Designing an antibody Fv against Prochlorococcus phosphofructokinase

The site on Prochlorococcus phosphofructokinase posed a mixed chemical problem: its largely helical surface placed aromatic and aliphatic side chains beside glutamates and lysines. An antibody had to cover the nonpolar groups without burying charges unpaired. All structures and binding effects described here are model predictions, and experiments might show otherwise.

Target sequence, possibly a single domain: MKIVHLVISGLFAIMLWWQYPVLASEEIEFKTYMNSWNENIEKASRYLKEAEAEFKRGDELQGCVKQRQAAKYGIKGTESLIKAFEISESTSDLSNIQSGLDKWKELRDFC

Starting Fv: VH: QVQLVQSGAEVKKPGASVKVSCKASGYTFTNYSMNWVRQAPGQGLEWMGNIDPSSGRTNYNEKFKNRVTMTRDTSTSTVYMELSSLRSEDTAVYYCARFDYPDVDYWGQGTLVTVSS VL: DIVMTQSPDSLAVSLGERATINCKSSQSKILMDLGPNFLTWYQQKPGQPPKLLIYWTSSRASGVPDRFSGSGSGTDFTLTISSLQAEDVAVYYCQNNLIPPYTFGGGTKVEIK

Computed backbone of the complex, before any changes:
């Protein structure tokens, strides 16, 4: 009695393997930019509070120093946020995020 | 198909601890933060904190900071929330939720924790 | 420490009439004006988890009917249901998602008058 050989197909495993690296790379890039957003916006918020306190006590020089620091981190964070959503191919309208970036630049330049 | 499946309901006495689990599937577990939100009967939603599964770093609501611990096990794609020194006002439904993307969120089914003597 | 204040606590509206829900953030107005408007609205029905309704102040989530709209800027935000339907009876929550803590509003219960 002859034994029939079973053909094992590895093609399906190879095709699935090719998809996983691409998806993982995009998710890692998204997370990287979102982490940059979170870190930078927290710093921007802190320096903005400090600038407000300096202006309230009448120290315009230190107020402007802190305000420019806040804007530096606000710009960097917002640029990272834009990159994150560009990578995700979100259908969401980014115009309000872009408007926020412009406002951070105005804040930097005001002083 | 993203799914967040939570552990079953628990009954606890005051002073005890509870540990609720949330098993994630359908996405890369370490790439997204997991949040915990509770809701006491007839009350509103209360954010308790979150965890980044890749680093284990947490942010806690100050109200719970001294009683809550959030952990994860990346090998099982599971996050845990432990609340200690339980009181009757801790009776609530506890949700895990992922809302890193703005246009879509995912919520677990909720876990009822009842604290009674 | 961020507080999200919703008003009213409850609202009774006739079918087909407009419902308006307000939410105010205690976050720095300057930060809210500069940052993206990461204000989220949720709908919650009894025995269910919250459901995403509006993100980024005014963007409707997929499958949300056109009668739901969000607006606002700075620290003041509004959810509007232009023509209340029976299935819109729920509790509505705002949440500011800009920076932790990701605090929810106290909720607004919407009922049919």
């Amino acid at each position: 009695m002859k034994i029939v050989h079973l053909v094992i197909s590895g093609l399906f495993a190879i095709m699935l393997w090719w998809q996983y690296p691409v998806l993982a790379s995009e998710e890692i890039e998204f997370k990287t930019y979102m982490n940059s957003w979170n870190e930078n916006i927290e710093k921007a918020s802190r320096y903005l509070k400090e600038a407000e306190a300096e202006f309230k006590r009448g120290d315009e020089l230190q107020g402007c120093v802190k305000q420019r620091q806040a804007a530096k981190y606000g710009i960097k964070g917002t640029e990272s946020l834009i990159k994150a959503f560009e990578i995700s191919e979100s259908t969401s309208d980014l115009s309000n995020i872009q408007s926020g970036l412009d406002k951070w630049k105005e804040l930097r330049d005001f002083c | 198909q993203v799914q967040l499946v939570q552990s079953g309901a628990e009954v606890k006495k005051p002073g005890a601890s509870v540990k609720v689990s949330c098993k994630a599937s359908g996405y890369t577990f370490t790439n997204y933060s997991m949040n915990w939100v509770r809701q006491a009967p007839g009350q509103g939603l209360e954010w308790m904190g979150n965890i980044d599964p890749s680093s284990g770093r947490t942010n806690y609501n100050e109200k719970f900071k001294n009683r809550v611990t959030m952990t994860r096990d990346t090998s099982t794609s599971t996050v845990y929330m432990e609340l200690s020194s339980l009181r009757s006002e801790d009776t609530a439904v506890y949700y895990c939720a992922r809302f890193d993307y703005p246009d879509v969120d995912y919520w677990g089914q909720g876990t009822l924790v009842t604290v009674s003597s | 420490d961020i507080v999200m204040t919703q008003s009213p606590d409850s609202l009774a509206v006739s079918l087909g009439e407009r419902a308006t829900i307000n939410c105010k953030s205690s976050q720095s107005k300057i930060l809210m004006d500069l940052g993206p408007n990461f204000l989220t609205w949720y709908q919650q029905k009894p025995g269910q988890p919250p459901k995403l309704l509006i993100y980024w102040t005014s963007s409707r989530a997929s499958g949300v009917p056109d009668r739901f709209s969000g607006s606002g800027s700075g620290t003041d935000f509004t959810l509007t249901i232009s023509s209340l339907q029976a299935e819109d009876v729920a509790v509505y929550y705002c949440q500011n998602n800009l920076i932790p803590p990701y605090t929810f509003g106290g909720g607004t219960k919407v009922e049919i008058k």

Residues are numbered sequentially along each chain, without an antibody numbering scheme. Initially, the heavy chain made polar contacts with target E27 and K31, while light-chain CDR-L1 lay across target W37, L48, L81 and W104. Each mutant was built on, and compared with, the best design so far.

1. Binding after heavy-chain Y32F and light-chain W56F and Y102F was predicted to be weaker. Heavy-chain F32 settled against target E27 and F30, but light-chain F56, smaller than tryptophan, lost target L94 while keeping F85, S92 and I97. Light-chain S28 and I30 also released target E52. These losses may have outweighed the new packing.

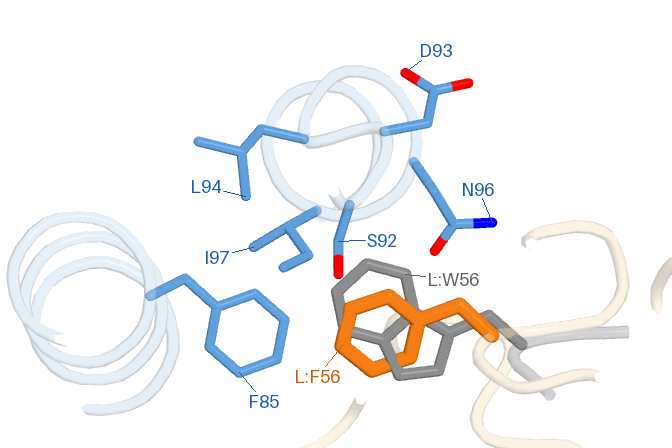
Light-chain W56F near target F85, S92, L94 and I97, with the old side chain gray, the new one orange and target residues blue, as in all close-ups. The close-ups each come from a single predicted structure, whose polar contacts are dashed; a bond that most other predictions lack is treated as absent in the text.

2. Given heavy-chain Y32D and light-chain L34W and L98Y, the mutant was expected to fall far short of the starting design. No reliable pose emerged. Light-chain L34 had nestled among target L48, K103, W104 and L107, where tryptophan may have been too bulky, but the cause could not be isolated.

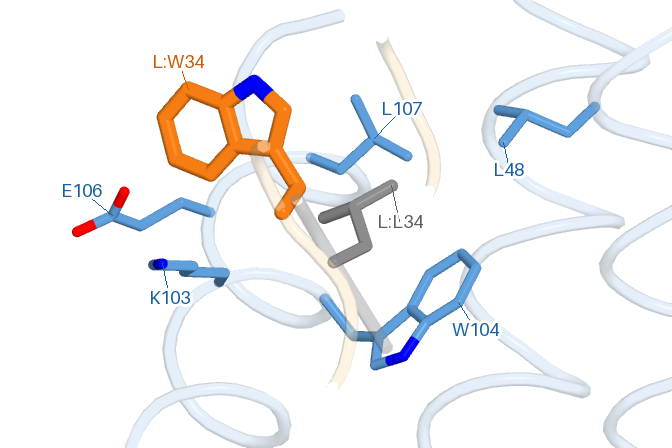
Light-chain L34W, laid onto the earlier design's pose, with target L48, K103, W104 and L107.

3. Following heavy-chain Y101N and light-chain L31F and L98G, predicted binding was reduced. Heavy-chain N101 only grazed target F30, and light-chain G98 gave up the leucine's packing against target W37. Light-chain F31 exchanged target W104 for I41. Contact with three target aromatics had thus diminished, a plausible source of the decline.

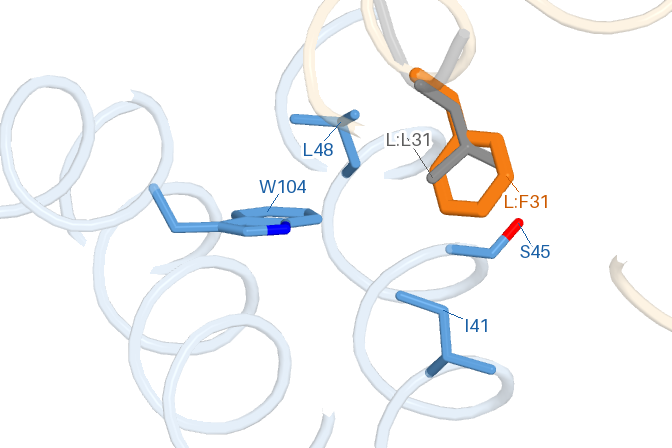
Light-chain L31F with target I41, S45, L48 and W104.

4. For heavy-chain S54N with light-chain Y55H and P100I, the predicted binding outlook was negative. Heavy-chain position 54 lost its hydrogen bond to target K31, and light-chain framework position 55 lost its bond to target S92. Light-chain I100 found no stable partner. CDR-H3 also traded target F30 and F85 for W37, suggesting a wider disturbance.

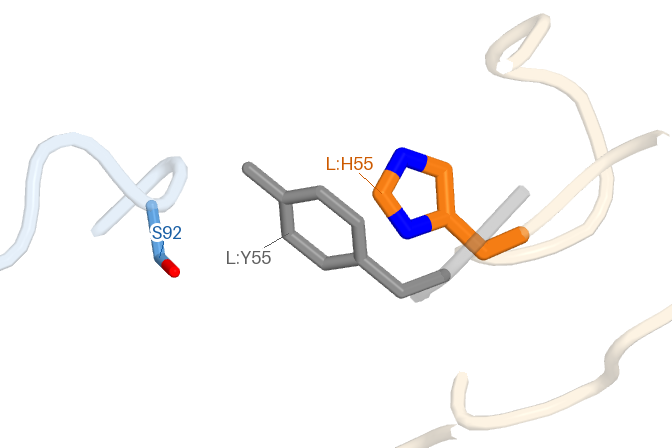
Light-chain Y55H with target S92.

5. Light-chain S28A, Y55T and Y102H were predicted to weaken binding greatly, and the complex could not be placed with confidence. Alanine lacked the hydroxyl that had bonded to target E52, and threonine was probably too short to reach target S92, although neither loss was tested alone.

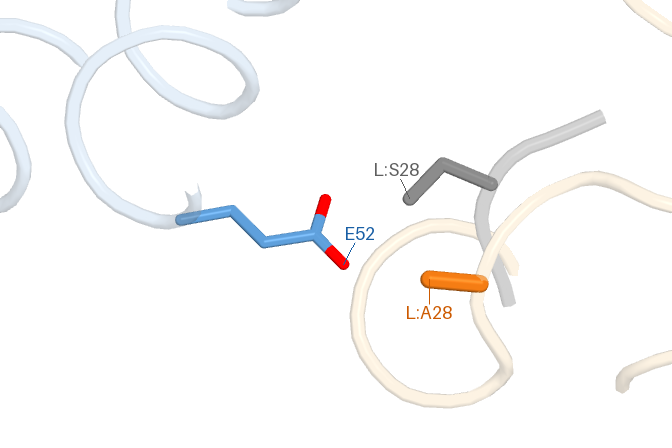
Light-chain S28A with target E52.

6. With light-chain W56L, I99L and P100R in place, the mutant appeared in the model to outbind the starting design, and became the best design so far. In CDR-L3, L99 extended its packing from target I41 to E42 and S45. Light-chain R100 formed a salt bridge with target E42, which proline had scarcely reached. These gains probably offset the shrunken footprint of light-chain L56, which retained only target F85.

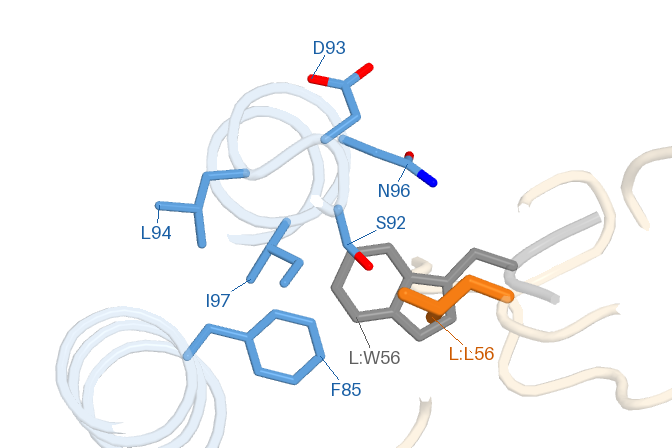
Light-chain W56L with target F85, S92, L94 and I97.

7. Binding after heavy-chain P102K and light-chain G35V and L56W was predicted to be stronger, and all three were carried forward. Light-chain V35 put a branched nonpolar group against target W37 and I41, where glycine had offered no side chain. The restored light-chain W56 covered target F85, S90 and D93, while heavy-chain position 102 moved from target F85 to F30. Heavy-chain Y101 additionally reached target M34. Broader packing was a likely explanation, though no single mutation could be credited.

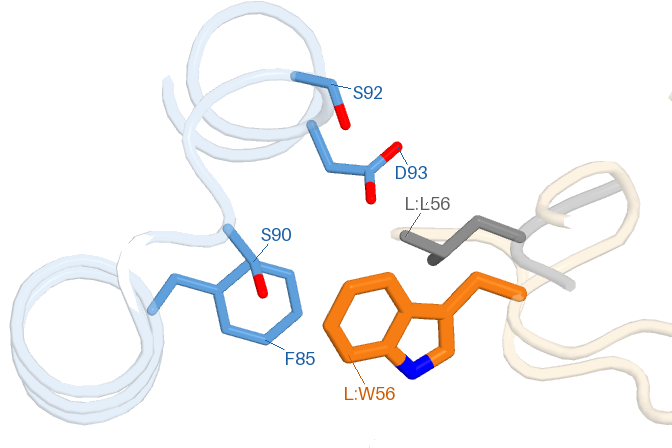
Light-chain L56W with target F85, S90, S92 and D93.

8. Given heavy-chain S33H and light-chain I30L and D33L, the mutant was expected to bind less well than the best design so far. Heavy-chain H33 merely brushed target N35, and heavy-chain K102 left target F30. Light-chain L30 still met target L48, and light-chain L33 kept the backbone hydrogen bond to target K103. Removing a negative charge near that lysine may have mattered, but the contacts gave no clear explanation.

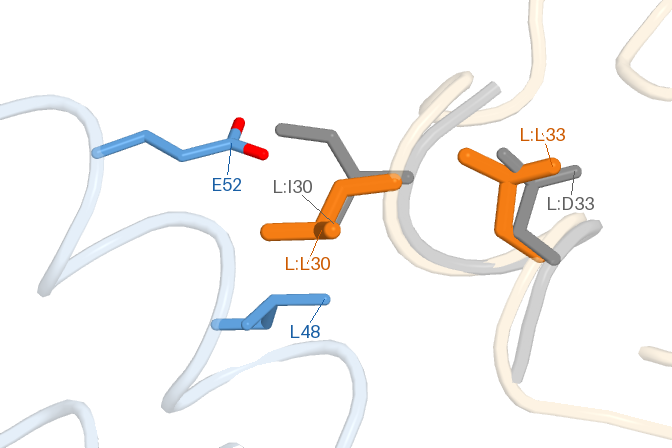
Light-chain I30L and D33L with target L48 and E52.

9. Following heavy-chain S54G and light-chain M32A and S59N, predicted binding was essentially unaltered, and the mutant was not retained. Heavy-chain G54 lost the hydrogen bond to target K31, suggesting that this bond was dispensable. Light-chain position 32 had no lasting contact before or after, and light-chain N59 only skimmed target S92 and D93.

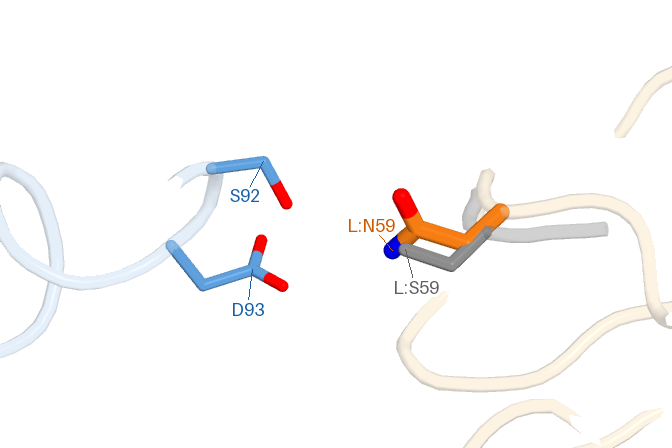
Light-chain S59N with target S92 and D93.

10. For heavy-chain F99I and V104K with light-chain I30L, the predicted outlook was neutral, and the best design so far stood. Neither heavy-chain position engaged the target steadily in either form. Light-chain L30 kept target L48 and added E52, consistent with a position that accepted either aliphatic isomer.

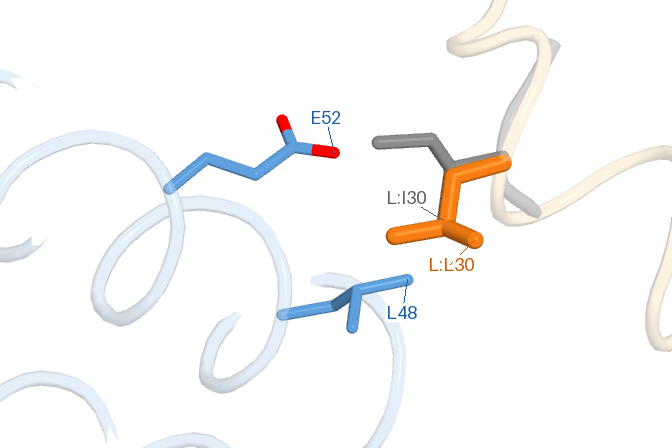
Light-chain I30L with target L48 and E52.

11. Heavy-chain Y32N and D52G with light-chain P36L were predicted to weaken binding sharply. Heavy-chain position 32 lost its hydrogen bond and packing with target E27, and glycine abolished the salt bridge to target K31. Heavy-chain T30, N31 and S54 lost their hydrogen bonds too, suggesting that this polar network worked as a unit. Light-chain L36 shifted from target L81 to F85 while keeping I97.

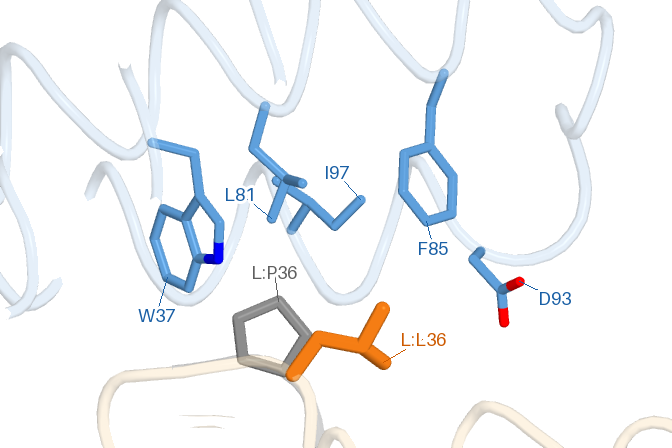
Light-chain P36L with target W37, L81, F85 and I97.

12. With heavy-chain T30S and light-chain S59D and L99W in place, the modelled mutant bound far less well than the best design so far. Heavy-chain S30 preserved the backbone bond to target K31, and light-chain D59 gained hydrogen bonds to target S90 and T91. However, light-chain W99 made only glancing contact with target N38 and I41, and CDR-L1 lost contacts with target W37, L48 and K103. The indole may have been too large for the leucine's place.

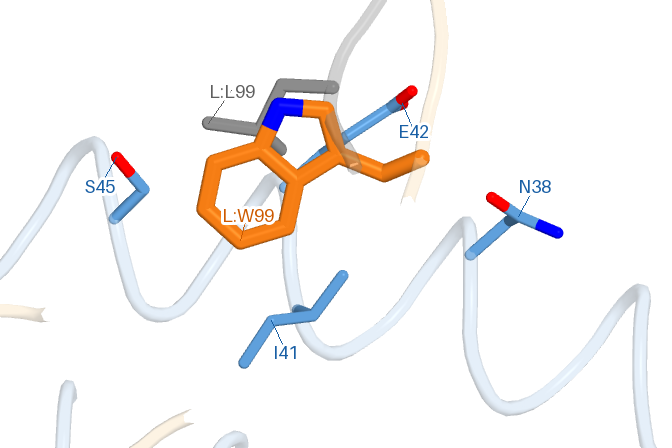
Light-chain L99W with target N38, I41, E42 and S45.

13. Binding after heavy-chain Y101S and light-chain P36A and W56F was predicted to be weaker. Each side chain became smaller: heavy-chain S101 no longer packed against target F30 and M34, light-chain A36 lost target L81, and light-chain F56 lost target S90. The salt bridge from heavy-chain R57 to target E39 also disappeared. Reduced coverage probably contributed.

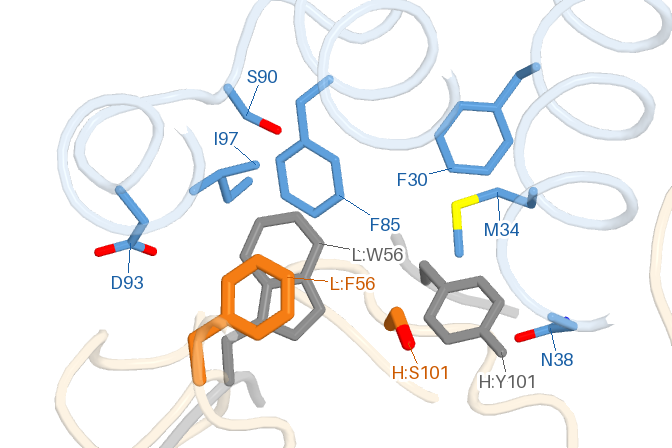
Light-chain W56F and heavy-chain Y101S with target F30, M34, F85, S90 and D93.

14. Given heavy-chain Y101D and light-chain L31S and L34Y, the mutant was expected to fall short of the best design so far. Heavy-chain D101 hardly met target F30, and light-chain S31 abandoned target L48 and W104. Light-chain Y34 packed against these two residues and K103, but CDR-L1 lost its backbone bonds to target K103 and W104. New packing by light-chain I30 apparently did not compensate.

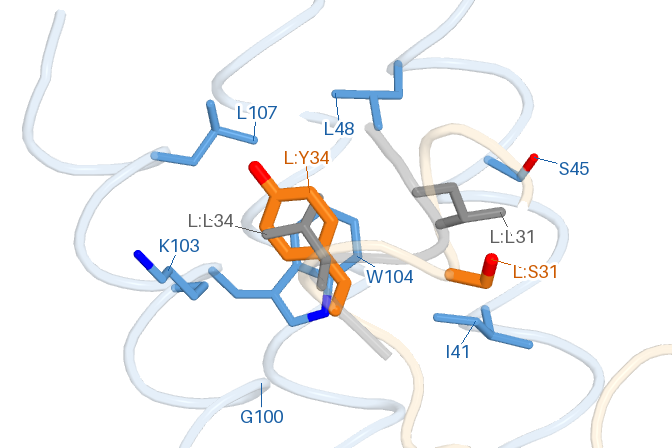
Light-chain L34Y and L31S with target L48, K103, W104 and L107.

15. Following heavy-chain S54E, Y101D and K102L, predicted binding was about the same, and the mutations were not adopted. Heavy-chain E54 replaced a hydrogen bond to target K31 with a salt bridge. Heavy-chain D101 lay against target M1 and M34, and L102 made no stable contact, so both had left target F30. The new charge pair may have balanced that loss, or the F30 contacts may have mattered little.

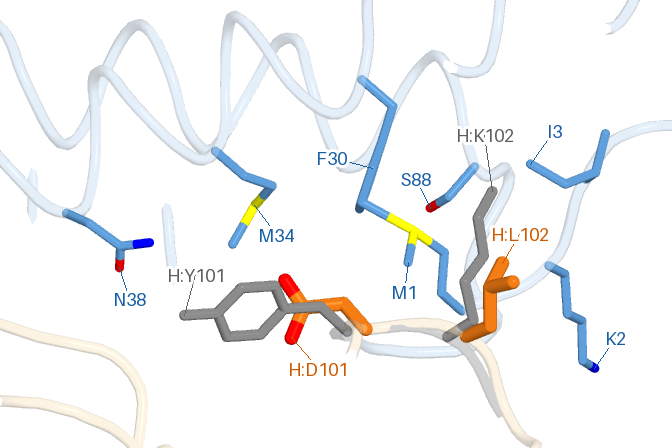
Heavy-chain Y101D and K102L with target M1, F30 and M34.

16. For light-chain L31V, D33Q and L34K, the predicted binding outlook was strongly negative. The shorter light-chain V31 lost target W104 and scarcely reached L48. Light-chain Q33 and K34 kept their backbone bonds, and K34 still packed against target K103 and W104. Removing an acid and adding a base beside target K103 may have introduced repulsion, although the contacts alone did not explain so large a decline.

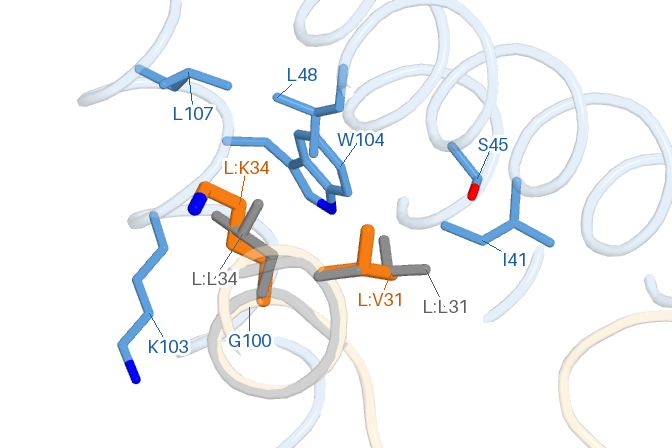
Light-chain L34K and L31V with target S45, L48, K103 and W104.

The best design overall was mutant 7, which was predicted to bind far better than the start, with a confidently modelled interface. It carried heavy-chain P102K and light-chain G35V, I99L and P100R, with light-chain W56 restored.

Final Fv: VH: QVQLVQSGAEVKKPGASVKVSCKASGYTFTNYSMNWVRQAPGQGLEWMGNIDPSSGRTNYNEKFKNRVTMTRDTSTSTVYMELSSLRSEDTAVYYCARFDYKDVDYWGQGTLVTVSS VL: DIVMTQSPDSLAVSLGERATINCKSSQSKILMDLVPNFLTWYQQKPGQPPKLLIYWTSSRASGVPDRFSGSGSGTDFTLTISSLQAEDVAVYYCQNNLLRPYTFGGGTKVEIK

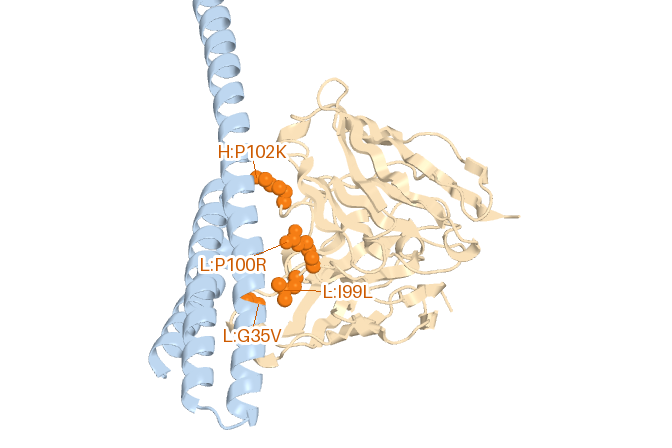
The final complex, with the target pale blue, the binder pale orange and side chains that differ from the start shown as orange spheres.

Because mutations were always tested in groups, preferences at single positions remained inferences. The predictions favored closely fitted nonpolar side chains from the light chain: L31 and L34 around target L48 and W104, V35 against target W37 and I41, P36 and F38 over target L81, and L99 against target I41. Light-chain W56 gave broader coverage around target F85 than its smaller replacements. Around this core, they favored complementary charges, with light-chain R100 facing target E42, heavy-chain D52 and R57 facing target K31 and E39, and light-chain D33 near target K103, as well as hydrogen bonds from heavy-chain N31 and Y32 to target E27. Heavy-chain Y101 suited target F30 and M34 but was not indispensable, and light-chain position 30 and heavy-chain position 54 allowed some variation. The predictions argued against large aromatics at light-chain positions 31, 34 and 99, shortening light-chain L31, placing positive charge beside target K103, and dismantling the polar network around target E27 and K31.